Q: Which surface of the target does the binder cover?

A: It covers a largely helical face of an antitoxin VbhA domain-containing protein from Butyrivibrio, where charged, polar and hydrophobic side chains mingle. The structures are predicted, and every binding outcome is computed from them rather than measured.

Q: The target sequence is: MEIEECIKDAFEDSMQLFVQTEEYKKERDEINDMIITFRAMLDVNRQLQFNEIVDAITVADGKLASEAYLHGVVEGIALREKIIG

The starting minibinder, 94 residues long, is: SRLLFKFIALFRDFKAKAGSLSPEELLKTIKERAKDTLAVVDAFNLPKQFKKEVEGFLKEMNKKKEATENDAKIALDIMRTAVNLASQKAPVFR

How does the binder substitution E53→Q, in helix 3, fare?

A: The start has no reliable placement on the target, so E53 has no assignable partners. The substitution is predicted to be damaging. The variant cannot be placed either, leaving no contacts to explain why. The start remains the running best, which only an advantageous step replaces.

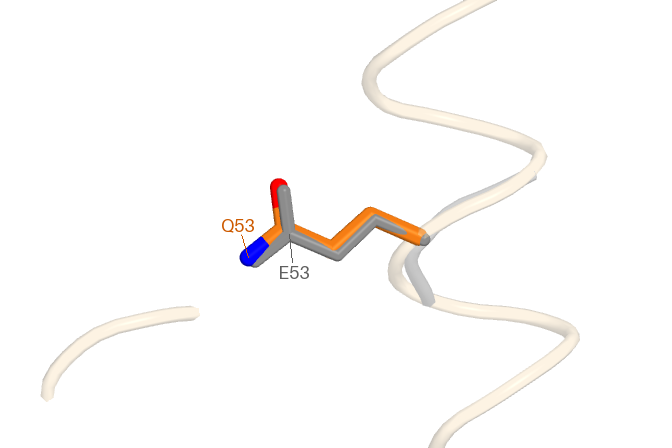
E53→Q, with the old binder laid onto the new pose, the old side chain gray and the new orange; target residues, otherwise blue, are too distant to appear. Here and below, any dashes link polar atoms that lie close in one sampled model; only those that persist from model to model count as bonds in the text.

Q: What about F5→R in helix 1?

A: F5 likewise has no assignable partners. This step is predicted to be advantageous and is carried forward. The binder now adopts a credible pose, with R5 forming a salt bridge to target E12. Charge pairing may help orient it.

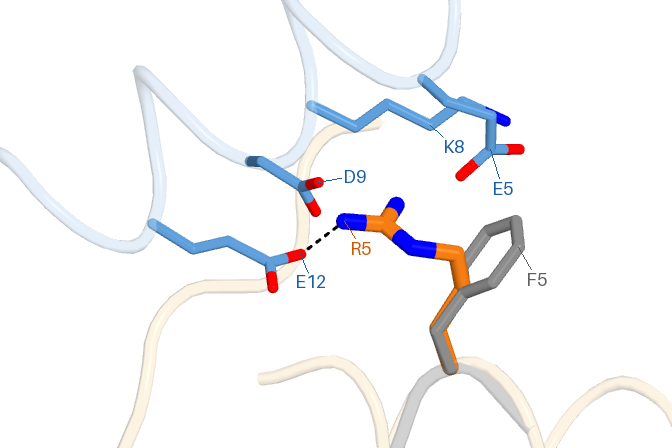
F5→R near target K8, D9 and E12, with the old binder laid onto the new pose.

Q: And N84→S in helix 4?

A: N84 hydrogen-bonds to the backbone of target N51 and rests against V54 and D55. Serine is predicted to be tolerated, without benefit, so N84 stays. S84 hydrogen-bonds to target D55, perhaps offsetting the lost contacts.

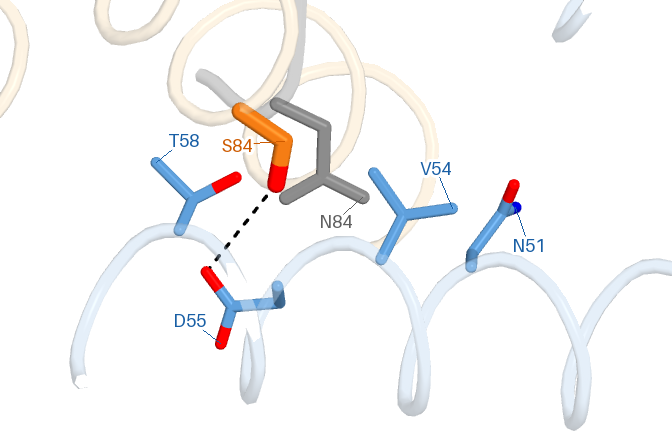
N84→S beside target N51, V54 and D55.

Q: What does D77→S do in the same helix?

A: D77 makes a salt bridge with target R39, touches L48 and hydrogen-bonds to N51. The change is predicted to be strongly advantageous and joins the running best. S77 hydrogen-bonds to target R39 and Q47, with a backbone hydrogen bond to N51. Binder K73 gains target V44, N45 and L48, although binder R5 loses its salt bridge. A smaller side chain probably lets this stretch of helix settle more snugly.

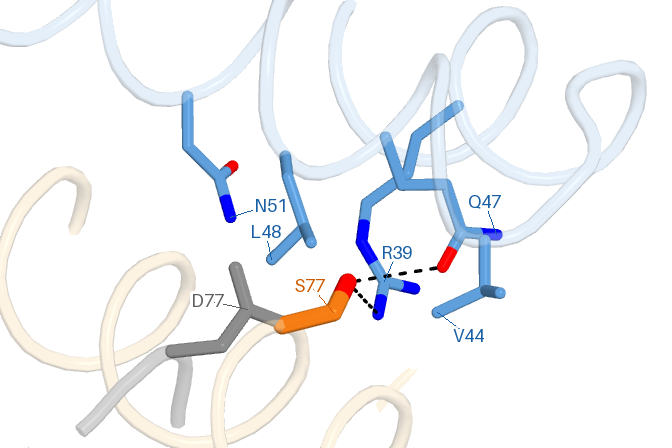
D77→S among target R39, Q47, L48 and N51.

Q: How about P47→D, in a loop?

A: P47 lies against target N32 and I36. Aspartate is predicted to be damaging. It still touches target I36 but sits near D33, and the two negative charges likely repel.

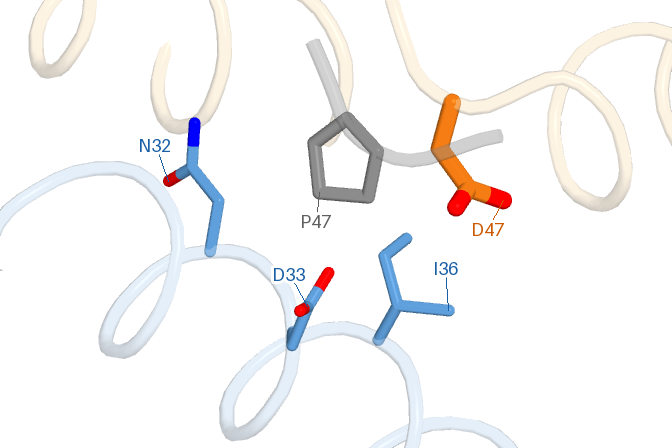
P47→D near target N32, D33 and I36.

Q: What happens with Q88→L in helix 4?

A: Q88 has a backbone hydrogen bond with target Y24, leans on R28 and hydrogen-bonds to T58. This substitution is predicted to be damaging. L88 keeps target Y24 and R28, adding a backbone bond to the latter, but loses T58. Its branched, nonpolar shape may suit this partly polar site poorly.

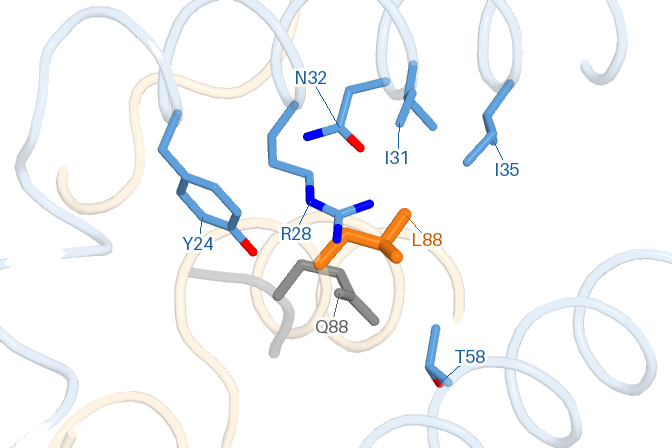
Q88→L beside target Y24, R28 and T58.

Q: And L85→R, one turn away?

A: L85 nestles against target N32, I35 and I36. Arginine is predicted to be severely damaging, and the binder no longer has a dependable pose. Pressing a long, charged side chain against two isoleucines is probably costly.

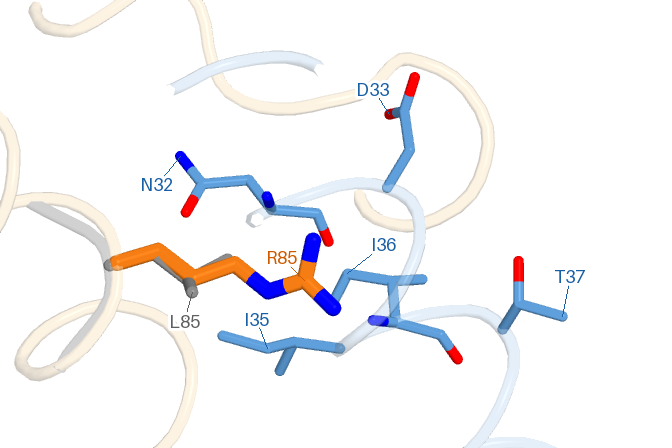
L85→R near target N32, I35 and I36, with the variant laid onto the earlier pose.

Q: How does Q88→F compare with the running best?

A: Q88 contacts target Y24, R28 and T58. Phenylalanine is predicted to be tolerated, but is not carried forward. It keeps the backbone bond with target Y24 and lies against R28, V54 and T58, so ring packing may make up for the missing hydrogen bond.

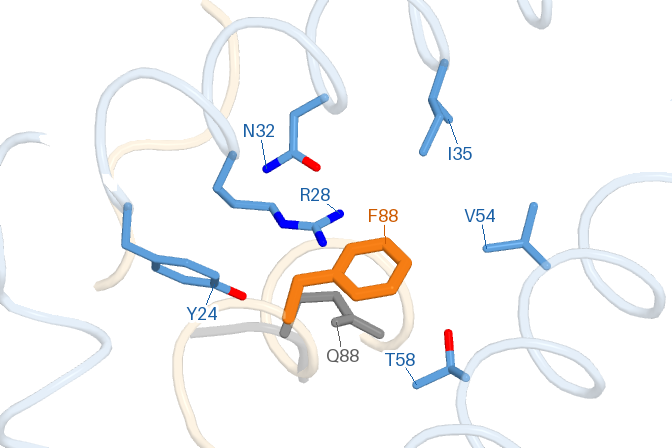
Q88→F among target Y24, R28, V54 and T58.

Q: What of Q49→F in helix 3?

A: Q49 touches target I36. The step is predicted to be damaging, even though F49 reaches both target I36 and A40. The contacts do not account for this result.

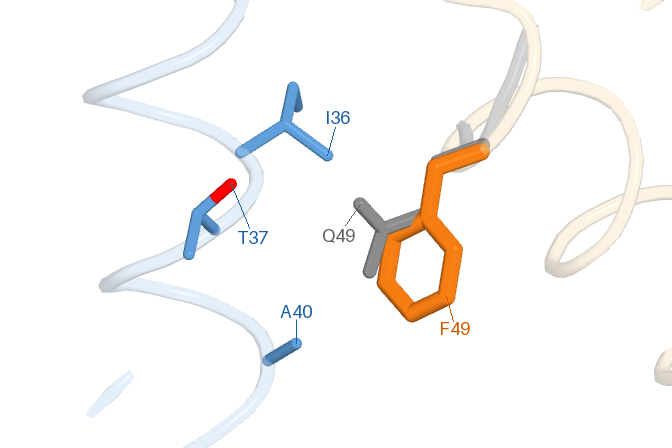
Q49→F beside target I36, T37 and A40.

Q: What does Q88→K do?

A: Again, glutamine starts out engaging target Y24, R28 and T58. Lysine is predicted to be damaging. Only the contact with target R28 survives, and binder K89 loses its salt bridge to target D29. A positive charge beside an arginine may unsettle this region.

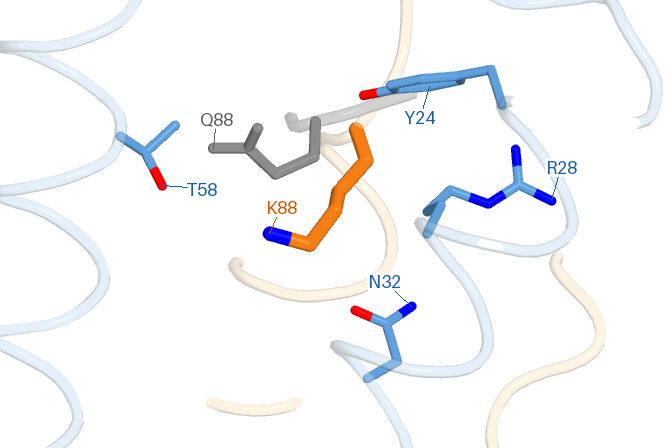
Q88→K near target Y24, R28 and T58.

Q: And S77→Q?

A: S77 hydrogen-bonds with target R39, Q47 and N51. Glutamine here is predicted to be strongly damaging. Of those partners it keeps only Q47, while touching target L48. Binder R5 regains its salt bridge, but binder K73 loses target V44, N45 and L48. The longer side chain plausibly props the helix away.

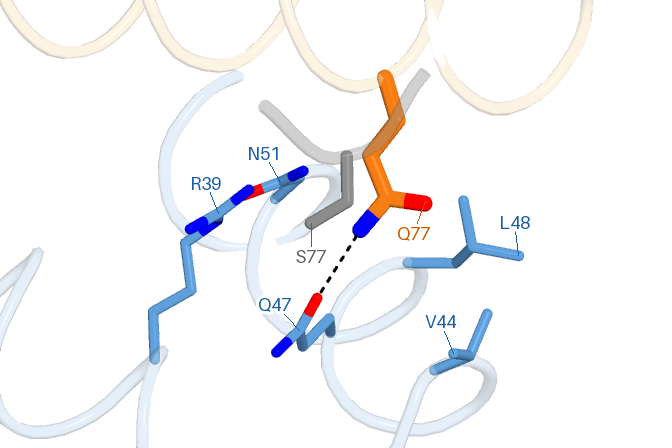
S77→Q among target R39, Q47, L48 and N51.

Q: How does L85→Y fare?

A: L85 sits on target N32, I35 and I36. The substitution is predicted to be highly damaging. Tyrosine touches the same residues, but other contacts slip, including the backbone bond between binder Q88 and target Y24. The ring may be too bulky to fit without shifting its neighbours.

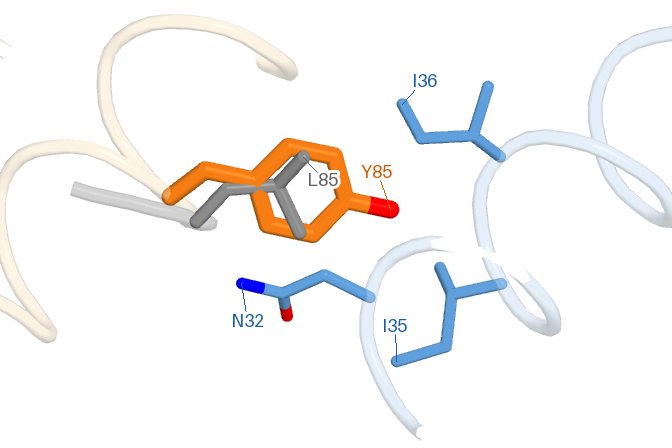
L85→Y against target N32, I35 and I36.

Q: What about L85→K?

A: It replaces the same leucine on target N32, I35 and I36, and is predicted to be severely damaging. No trustworthy pose remains. Together with arginine and tyrosine, this suggests that the patch prefers an uncharged, hydrophobic side chain of moderate size.

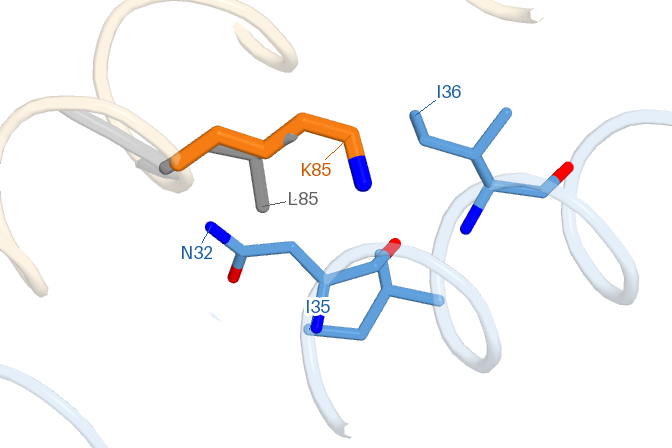
L85→K near target N32, I35 and I36, with the variant laid onto the earlier pose.

Q: And V92→F, in the loop after helix 4?

A: V92 only grazes target F11, E12 and S66. The change is predicted to be neutral, so valine stays. F92 merely brushes target M15, suggesting that neither side chain contributes much.

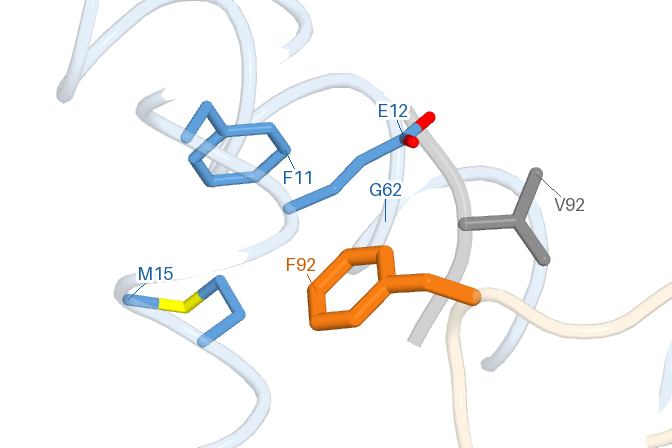
V92→F near target F11, E12 and M15.

Q: What happens with R80→G in helix 4?

A: R80 rests on target N51 and D55 and forms salt bridges with E52 and D55. Glycine is predicted to be advantageous and enters the running best. G80 scarcely reaches target N51, but binder K15 now pairs with target E52, binder L85 gains a backbone bond with target N32, and binder Q88 meets target I31. Although glycine usually destabilizes helices, removing the long side chain may allow better seating.

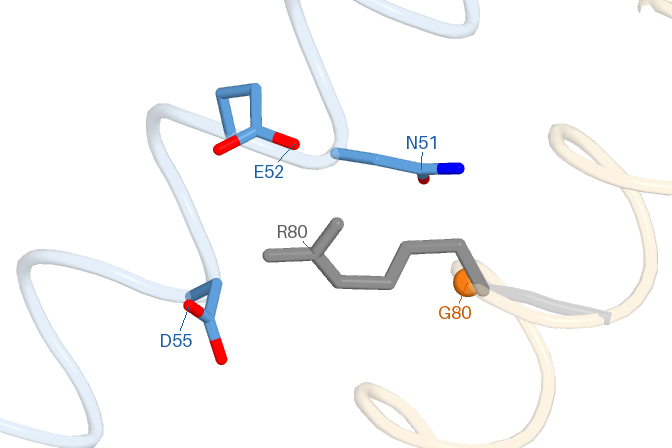
R80→G beside target N51, E52 and D55.

Q: How about the loop substitution P91→A?

A: P91 touches target V19. Alanine is predicted to be tolerated, with no gain, and is not kept. It contacts target M15 and V19, while binder Q88 loses its packing against target I31 and N32. Gains and losses may cancel.

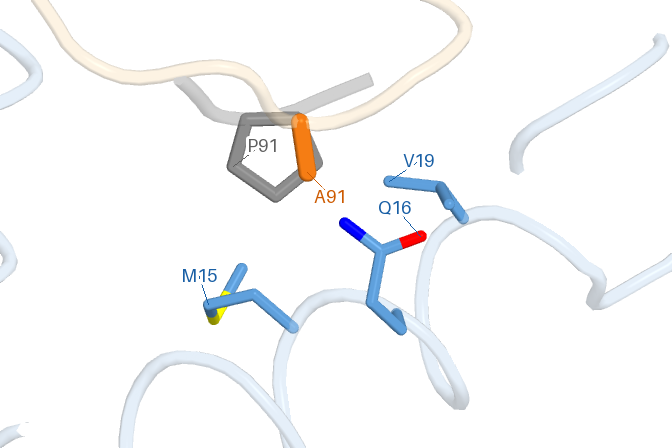
P91→A near target M15, Q16 and V19.

Q: And Q88→H?

A: Q88 now has its backbone bond with target Y24, hydrogen-bonds to R28 and T58, and presses against R28, I31 and N32. Histidine is predicted to be tolerated, leaving the running best unchanged. It retains contact with target Y24 and R28 and hydrogen-bonds to N32, which may compensate for the lost partners.

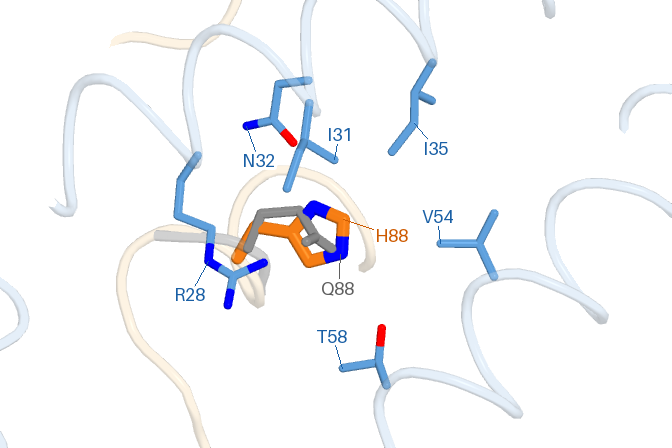
Q88→H among target R28, I31, N32 and T58.

Q: What does S77→Y do in helix 4?

A: S77 hydrogen-bonds to target R39 and Q47 and has a backbone hydrogen bond with N51. Tyrosine is predicted to be severely damaging, so serine stays. The variant cannot be reliably placed on the target. The ring probably has too little room, in keeping with aspartate and glutamine also faring much worse than the smaller serine.

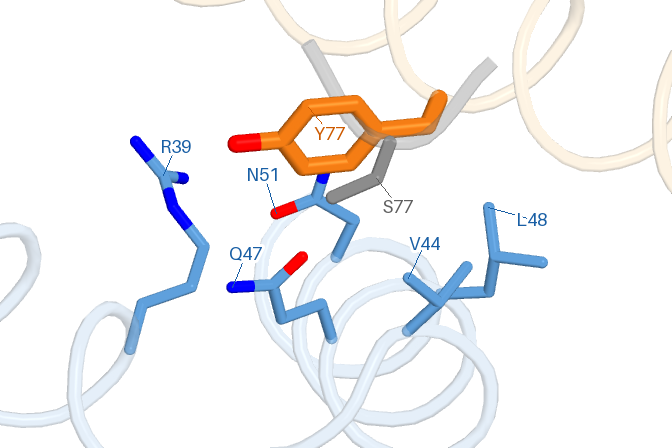
S77→Y near target R39, Q47, L48 and N51.

Q: Which design is best overall?

A: The one carrying F5→R, D77→S and R80→G. The combination is predicted to be strongly advantageous over the start, with a confidently modelled interface.

Its sequence is: SRLLRKFIALFRDFKAKAGSLSPEELLKTIKERAKDTLAVVDAFNLPKQFKKEVEGFLKEMNKKKEATENDAKIALSIMGTAVNLASQKAPVFR

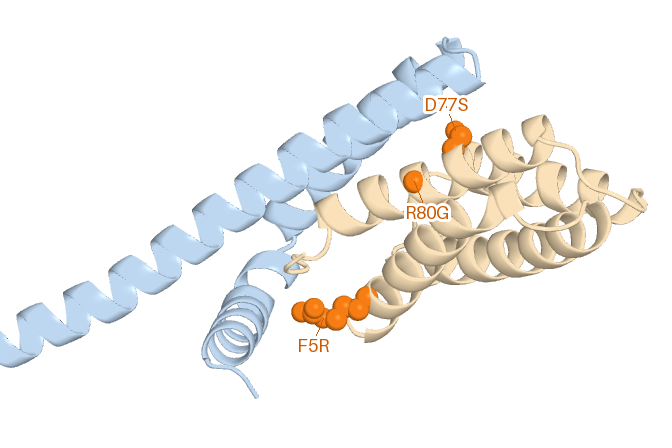
The final complex, with the target pale blue, the binder pale orange and side chains that differ from the start as orange spheres.

Q: What does this target want from a binder?

A: The predictions favor an interface carried by binder helix 4. Two of its positions are especially sensitive: 85 favors a compact hydrophobic leucine against target I35 and I36, and 77 a small polar serine among target R39, Q47 and N51. Position 80 does better with glycine than arginine, despite the lost salt bridges. Position 88 accepts glutamine, phenylalanine or histidine, while 84, 91 and 92 each tolerate the one alternative tried.

Around this core, binder P47, Q49 and F50 cover target I36, and binder T81 hydrogen-bonds to target R39 and N51. Binder K15, E53, K89 and R94 form salt bridges with target E52, R39, D29 and D55, respectively. Arginine is favored over phenylalanine at binder position 5, though its salt bridge is absent from the final model.

On the binder, the predictions argue against positive charge or tyrosine at 85, larger side chains at 77, aspartate at 47, leucine or lysine at 88, phenylalanine at 49 and glutamine at 53.